Side-chain swaps in a minibinder against a DUF2384 protein

The target is a DUF2384 domain-containing protein from Rhodocyclales.

Target sequence: MPSRKALHSVQEPAAAYSVAEGGGASVLAYLHAGSALERDHMVRGGFEPASLDAFASRFSRSGRSLAQLLGVAPATYDRRVREGKPLSQDDSDRIARLIEAERAAIRVFGDEDAARQWLASPVPVLEGAVPISLLATTPGHQAVMNALRRIMAGTAA

Starting binder sequence: NEGIRRRLDTIERKVAQYQQAVADAARNGDKTGLREQYDDILAEVRKVFREIRRLMDEAPDDDGELRAELRRLRARLLELIRQFWEAFAIAAAL

Here is the predicted structure of the unmutated complex.
């Protein structure tokens, strides 16, 4: 393939949309990613804070407020915004866990608003914890996913 | 859509019963049965949302009356769920 010019202008759409102004990934791009490896790459590179706002509006929150529920310190978030830098890999992974938990909850309830309400409310099987708050850690994420599996099993009949 | 309306009526009664049971537990400390009521209501809610989704997916694009009715039924269910979560938040504080 010696000629790059024949393919250059037509075949770079994925690369163009995956790079935000600050060099980080868009939460929207994560939602539409076609593979786990693409999602892993985005999380490792970190999410742009501004791209979190559209996703957070689904929970009636700002990106900052949603990140705080996930355990991201407000000062840390504000610094990344001020410096024009992506969130850390760890903080971006918390956001990814919420995205995956939301997908699972939507499958369980069959409705996006019901799923989000459940994630934002205290739950008895989680000892009264709010599922979003548990997504700050891997064991907490496992607990949330287990609760959703139990709900699914209880309604399978 | 008569079946969905009947299920919503059932959910509405169960949410009201749960609200009362939570209020009783707040007064007397007796939380007996709250987890079972919670699980039962969730099971019914999930079934109805899935059925509404199925019917919306099957509805002809040009049947605006059916689609509008399904949206009204979904909105009613969302309001019942809001009431349910408010009651549960009280129960969780006990």
């Amino acid at each position: 393939m010696p000629s790059r010019k024949a393919l250059h202008s037509v075949q770079e759409p994925a690369a163009a949309y995956s790079v935000a102004e600050g060099g980080g990934a868009s939460v929207l791009a994560y939602l539409h990613a076609g593979s786990a490896l693409e999602r892993d790459h985005m999380v490792r590179g970190g999410f742009e804070p501004a791209s979190l706002d559209a996703f957070a509006s689904r929970f009636s929150r700002s990106g900052r407020s949603l990140a705080q529920l996930l355990g991201v310190a407000p000062a840390t978030y504000d610094r990344r915004v001020r410096e024009g830098k992506p969130l850390s890999q760890d903080d971006s992974d918390r956001i990814a866990r919420l995205i995956e938990a939301e997908r699972a909850a939507i499958r369980v309830f069959g409705d996006e608003d019901a799923a989000r309400q459940w994630l934002a409310s205290p739950v008895p099987v989680l000892e009264g914890a709010v599922p979003i708050s548990l997504l700050a850690t891997t064991p907490g994420h496992q607990a949330v996913m287990n609760a959703l599996r139990r709900i699914m099993a209880g309604t399978a009949a | 859509n008569e079946g969905i309306r009947r299920r919503l009526d059932t959910i509405e009664r169960k949410v009201a019963q749960y609200q009362q049971a939570v209020a009783d537990a707040a007064r007397n400390g007796d939380k007996t049965g709250l987890r079972e009521q919670y699980d039962d209501i969730l099971a019914e809610v999930r079934k109805v949302f899935r059925e509404i989704r199925r019917l919306m997916d099957e509805a002809p694009d040009d049947d605006g009356e059916l689609r509008a009715e399904l949206r009204r039924l979904r909105a009613r269910l969302l309001e019942l769920i809001r009431q349910f979560w408010e009651a549960f938040a009280i129960a969780a504080a006990l």

Every structure here is modeled, and every binding verdict is a prediction drawn from a modeled interface, not a measurement.

1. What's the predicted verdict on I to F at position 81, where the binder's third helix only grazes target A114 and Q117? Favorable: much stronger binding. F81 packs against both, probably because its ring spans a gap that isoleucine leaves open. Binder R82 gains a backbone hydrogen bond to target Q117, while binder W85 loses hold of that residue. This variant becomes the parent, the design carried forward.

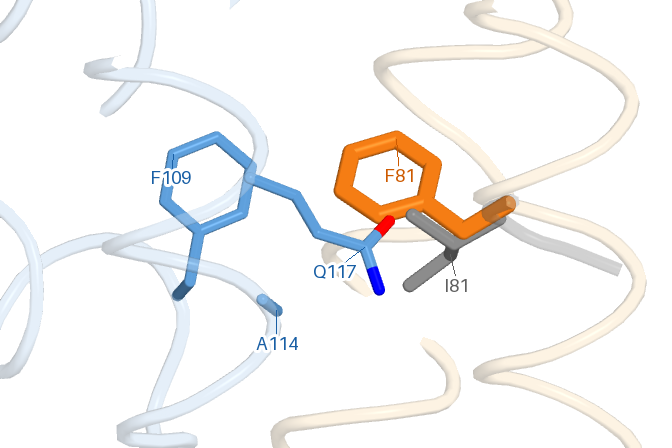
I to F at position 81, with the old side chain gray, the new one orange, and target F109, A114 and Q117 blue. The close-ups each come from a single predicted structure, whose polar contacts are dashed; some don't hold up in repeat predictions, and the text doesn't count them.

2. Binder R82 hydrogen-bonds through its backbone to target Q117. Does R to E at position 82 send predicted binding up, down or flat? Sharply down. The binder adopts a different pose, with E82 against target P124. Reversing the charge may disfavor the original arrangement.

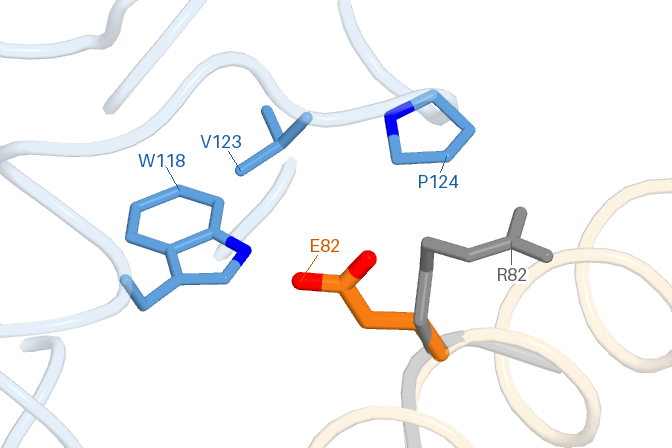
R to E at position 82, with the old binder laid onto the new pose near target W118, V123 and P124.

3. Binder F88 rests on the target loop at P122, V123 and P124. Would F to A at position 88 strengthen the grip? Yes, the modeled grip tightens. A88 just brushes P122, but binder A89 now packs there, and binder L78 and W85 engage target Q117. Removing the ring may let the helix settle more comfortably. This is the new parent.

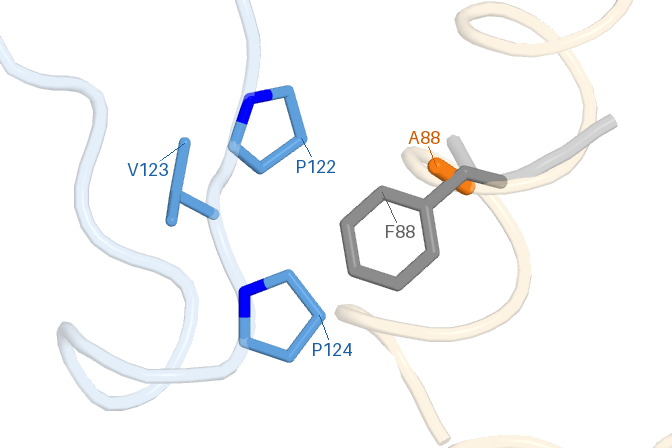
F to A at position 88, beside target P122, V123 and P124.

4. On the binder's second helix, R46 packs against target V108, F109 and T155, hydrogen-bonding to T155 and the V108 backbone. What's the verdict on R to V at position 46? Indifferent: no real change is predicted. Valine still touches F109 and T155, and binder R50 takes over the bond to V108, which may compensate.

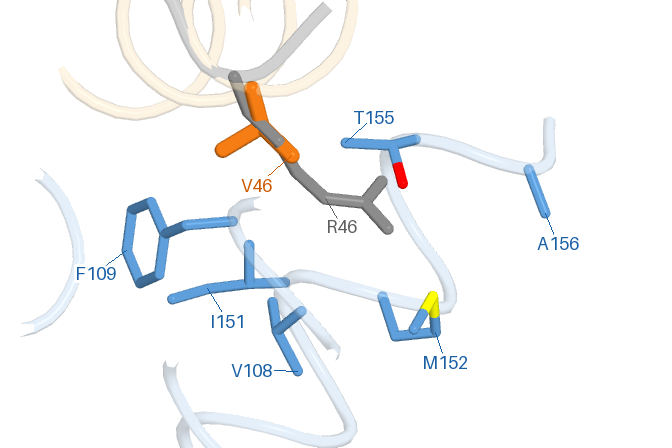
R to V at position 46, beside target V108, F109 and T155.

5. Binder F49 lies against target D111 and A114. Up, down or flat for F to N at position 49? Predicted binding goes far down. N49 bonds to the backbone of target F109 and touches G110 and D111, but leaves A114, while binder L42 loses target F109. A new hydrogen bond apparently cannot replace the ring's broad nonpolar surface.

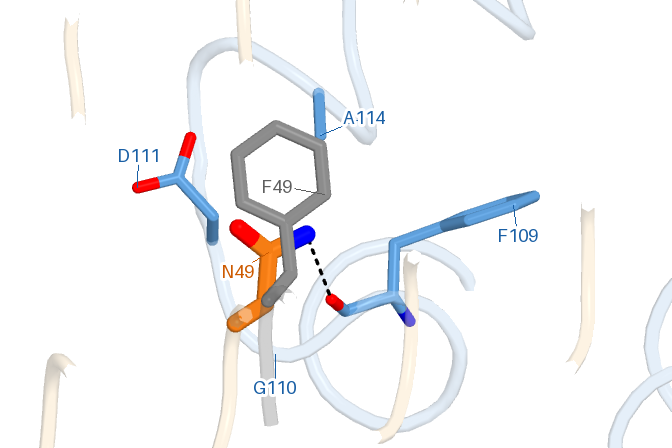
F to N at position 49, beside target F109, G110, D111 and A114.

6. Binder R50 hydrogen-bonds to the backbone of target R107. Would R to K at position 50 tighten the hold? No, predicted binding stays roughly where it was. Lysine, also long and positive, makes the same bond, which likely explains the tie.

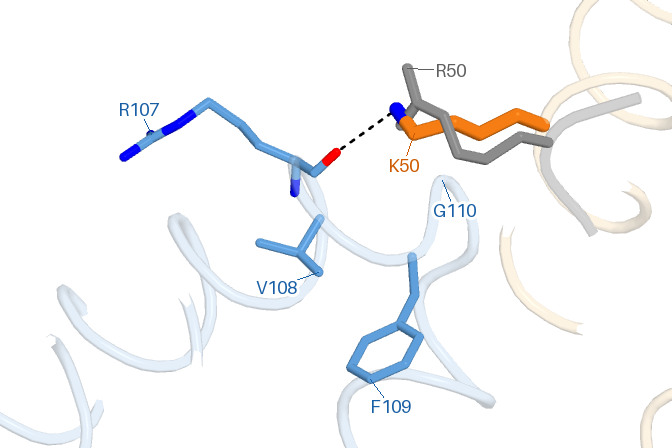
R to K at position 50, beside target R107 and V108.

7. What about R to N at position 50, replacing that same partner of target R107 with something shorter? The prediction is indifferent. N50 bonds to the backbone of neighboring target V108 instead, suggesting that a neutral hydrogen-bond donor serves as well as a charged one.

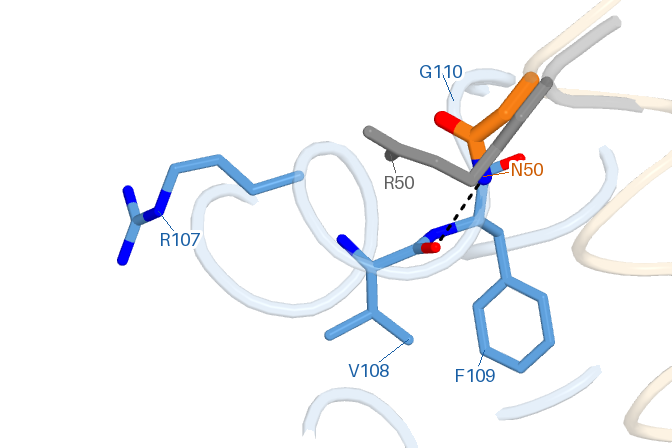
R to N at position 50, beside target R107 and V108.

8. Which way does binding move with R to Q at position 46, where arginine meets target V108, F109 and T155? It is flat in the model. Glutamine keeps the V108 backbone bond and packs against V108, F109 and I151, so the positive charge seems dispensable.

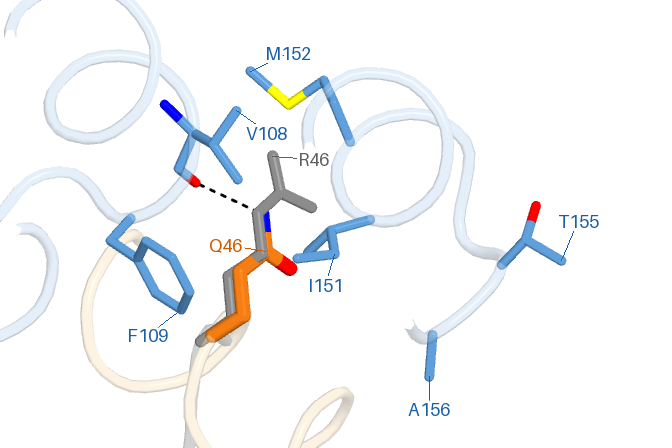
R to Q at position 46, beside target V108, F109 and I151.

9. Binder R35 touches target P124 and V125 but sits near another positive charge, target R150. Would R to L at position 35 strengthen binding? No, the prediction hardly moves. Leucine removes the repulsion but only skims P124 and V125, and the two effects may cancel.

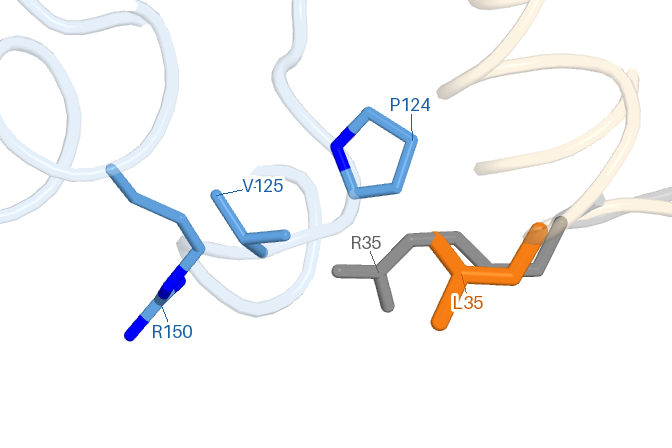
R to L at position 35, beside target P124, V125 and R150.

10. What's the verdict on R to Y at position 82, where the parent's backbone bonds to target Q117? Unfavorable: much weaker predicted binding. The variant has no reliable modeled pose, so there are no new contacts to explain the drop.

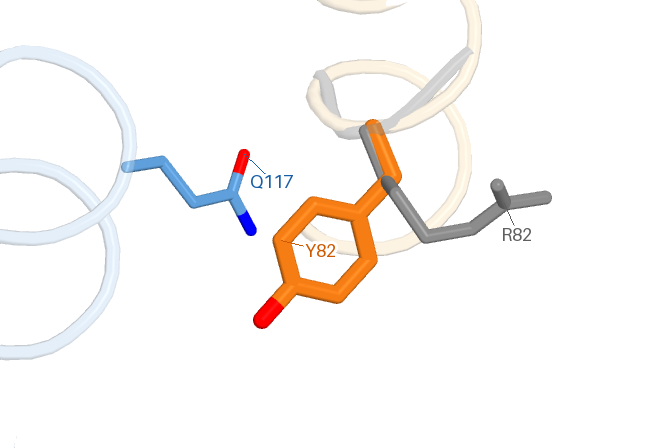
R to Y at position 82, with the variant laid onto the parent's pose near target Q117.

11. Up, down or flat for R to S at position 46, the binder's contact with target V108, F109 and T155? Down, by prediction. Serine keeps only F109, though binder K47 and R50 pick up the other two. Since valine and glutamine are tolerated, serine probably offers too little surface for this largely nonpolar patch.

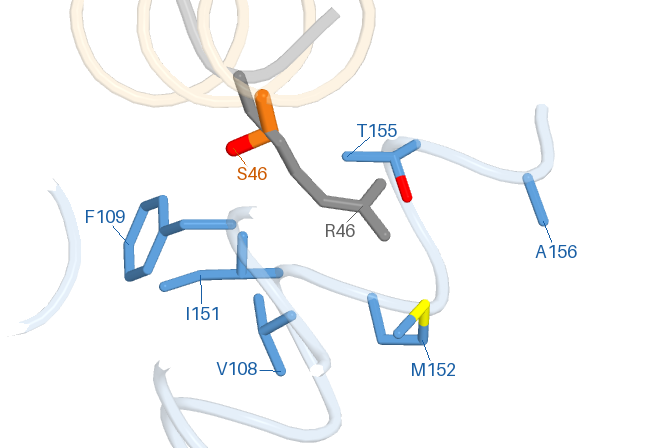
R to S at position 46, beside target V108, F109 and T155.

12. Would R to F at position 82, again at the backbone bond to target Q117, improve the grip? No, the predicted grip weakens greatly, and no dependable pose emerges. Arginine seems to matter here, although a bond made by the backbone does not explain why.

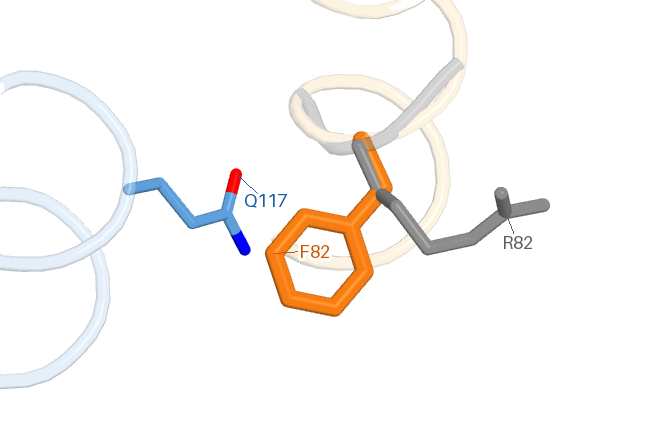
R to F at position 82, with the variant laid onto the parent's pose near target Q117.

13. Binder R54 makes no lasting contact with the target. What's the verdict on R to E at position 54? No real change in predicted binding. Glutamate finds no steady partner either, so this site is probably too far from the target for its charge to count.

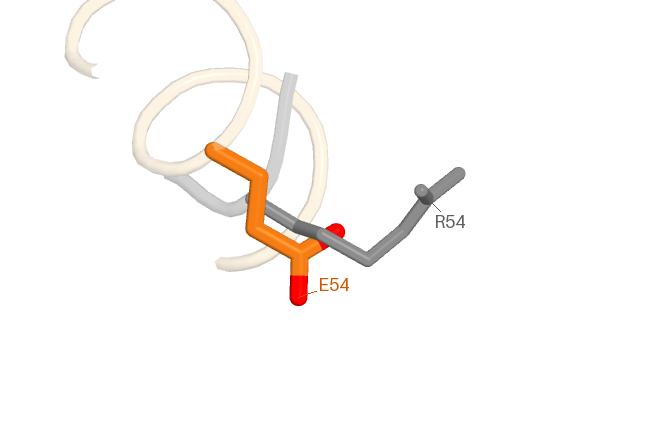
R to E at position 54, with no target residue close enough to draw.

14. Binder R46 meets target V108, F109 and T155, while binder W85 covers target Q117, W118 and S121. Where does binding go with R to V at position 46 plus W to N at position 85? Up, in the model. V46 nestles against target V108, F109, I151 and T155, N85 touches only S121, and binder L42 reaches target W118. Valine alone is neutral, so shedding tryptophan's bulk may help, but N85 is not tried alone and the gain could need both swaps. Both pass into the new parent.

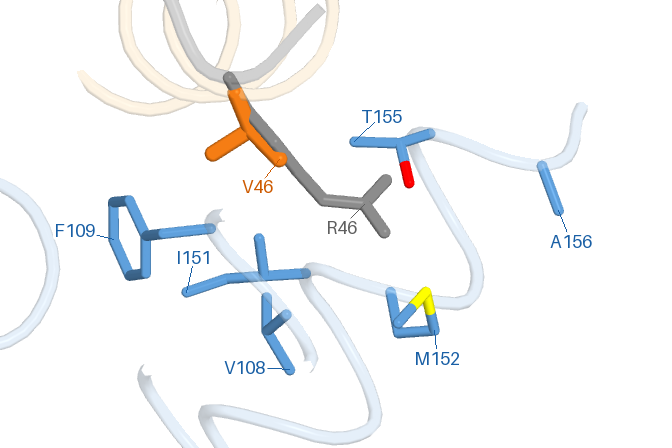
R to V at position 46, beside target V108, F109, I151 and T155.

15. Binder L78 packs against target D113 and A114, and binder A88 grazes target P122. Would L to Q at position 78 with A to G at position 88 strengthen the hold? No, expected binding stays about level. Q78 hydrogen-bonds to target D111, G88 has no steady contact, and binder R74 loses its salt bridges to target D111 and D113. Gains and losses plausibly balance.

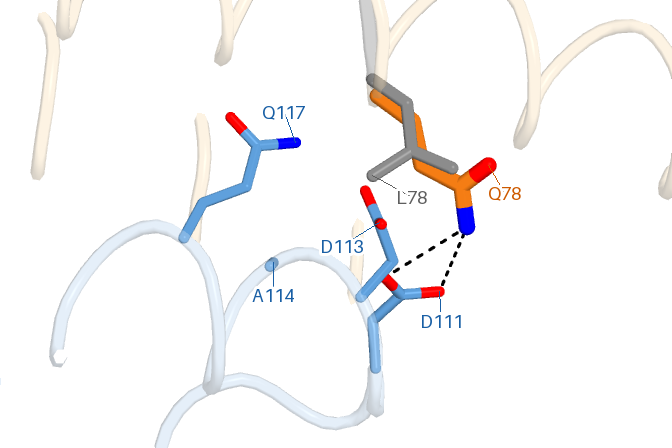
L to Q at position 78, beside target D111, D113, A114 and Q117.

16. Binder F81 contacts target F109, A114, Q117 and W118, and binder A89 touches target P122. What's the verdict on F to V at position 81 with A to F at position 89? Indifferent, by prediction. V81 keeps only Q117, while F89 lies on target S121 and P122. The added ring may offset the lost one, though neither swap is isolated.

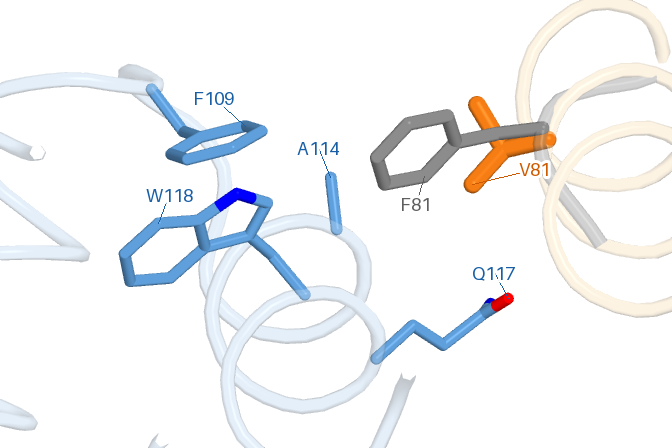
F to V at position 81, beside target F109, A114, Q117 and W118.

17. Binder L78 still sits on target D113 and A114, with binder A88 skimming target P122. Up, down or flat for L to N at position 78 with A to V at position 88? Predicted binding is flat. N78 hydrogen-bonds to target D111, Q117 and the A114 backbone, and V88 packs against P122. Binder R74 loses its salt bridge to target D113, which, with the cost of stripping water from polar groups, may absorb the gains.

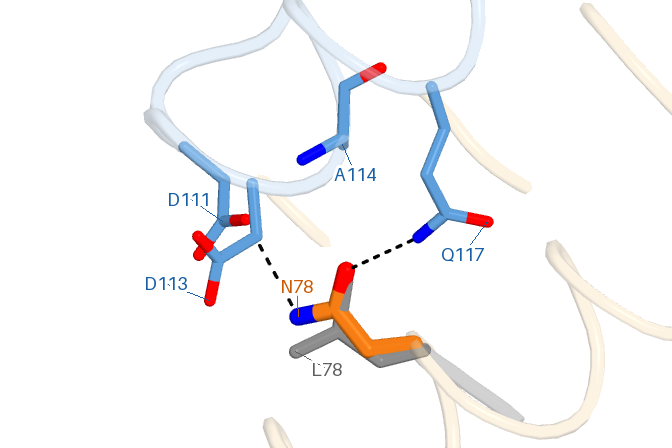
L to N at position 78, beside target D111, D113, A114 and Q117.

18. Binder N85 touches only target S121. Would N to T at position 85 firm up the grip? No, computed binding is about the same. T85 keeps S121 and hydrogen-bonds to target Q117, but binder R82 loses its own bond there, so this looks like an even trade.

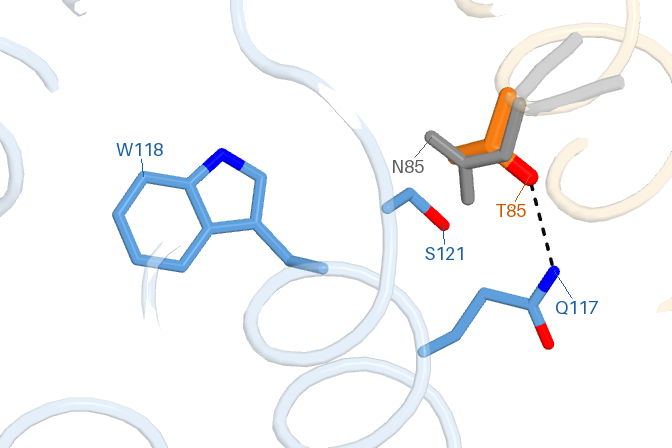
N to T at position 85, beside target Q117, W118 and S121.

The best design overall is variant 14, which carries V46, F81, N85 and A88 and is predicted to bind far better than the start.

Final binder sequence: NEGIRRRLDTIERKVAQYQQAVADAARNGDKTGLREQYDDILAEVVKVFREIRRLMDEAPDDDGELRAELRRLRARLLELFRQFNEAAAIAAAL

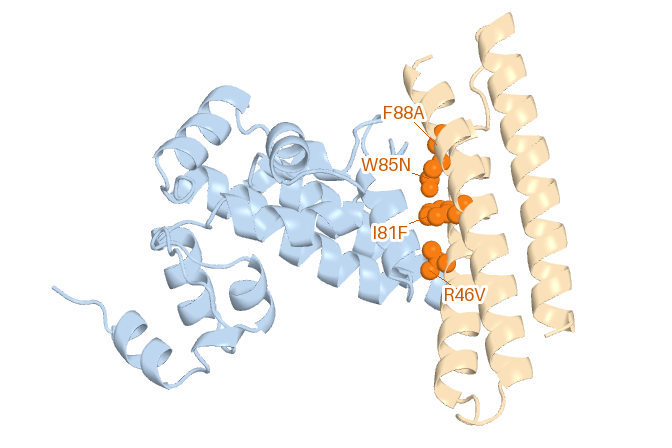
The final complex, with the target pale blue, the binder pale orange, and side chains that differ from the start as orange spheres.

So what does this target want? The predictions favor nonpolar packing from the binder's second and third helices, with F49 against target D111 and A114, and F81 among target F109, A114, Q117 and W118. Valine at 81 holds level when paired with F89. Binder position 46 needs enough side chain to cover the patch around target F109: valine, glutamine and arginine serve, while serine falls short. Position 82 strongly favors arginine over glutamate, tyrosine or phenylalanine, for reasons the contacts leave unclear.

Around that core, binder position 50 accepts arginine, lysine or asparagine, each bonding to the target backbone. Near the target loop from S121 to P124, the predictions favor smaller binder residues: alanine over phenylalanine at 88 and, alongside V46, asparagine or threonine at 85. They argue against crowding that loop from position 88, trading the ring at 49 for a small polar group, or counting on extra hydrogen bonds that displace existing ones.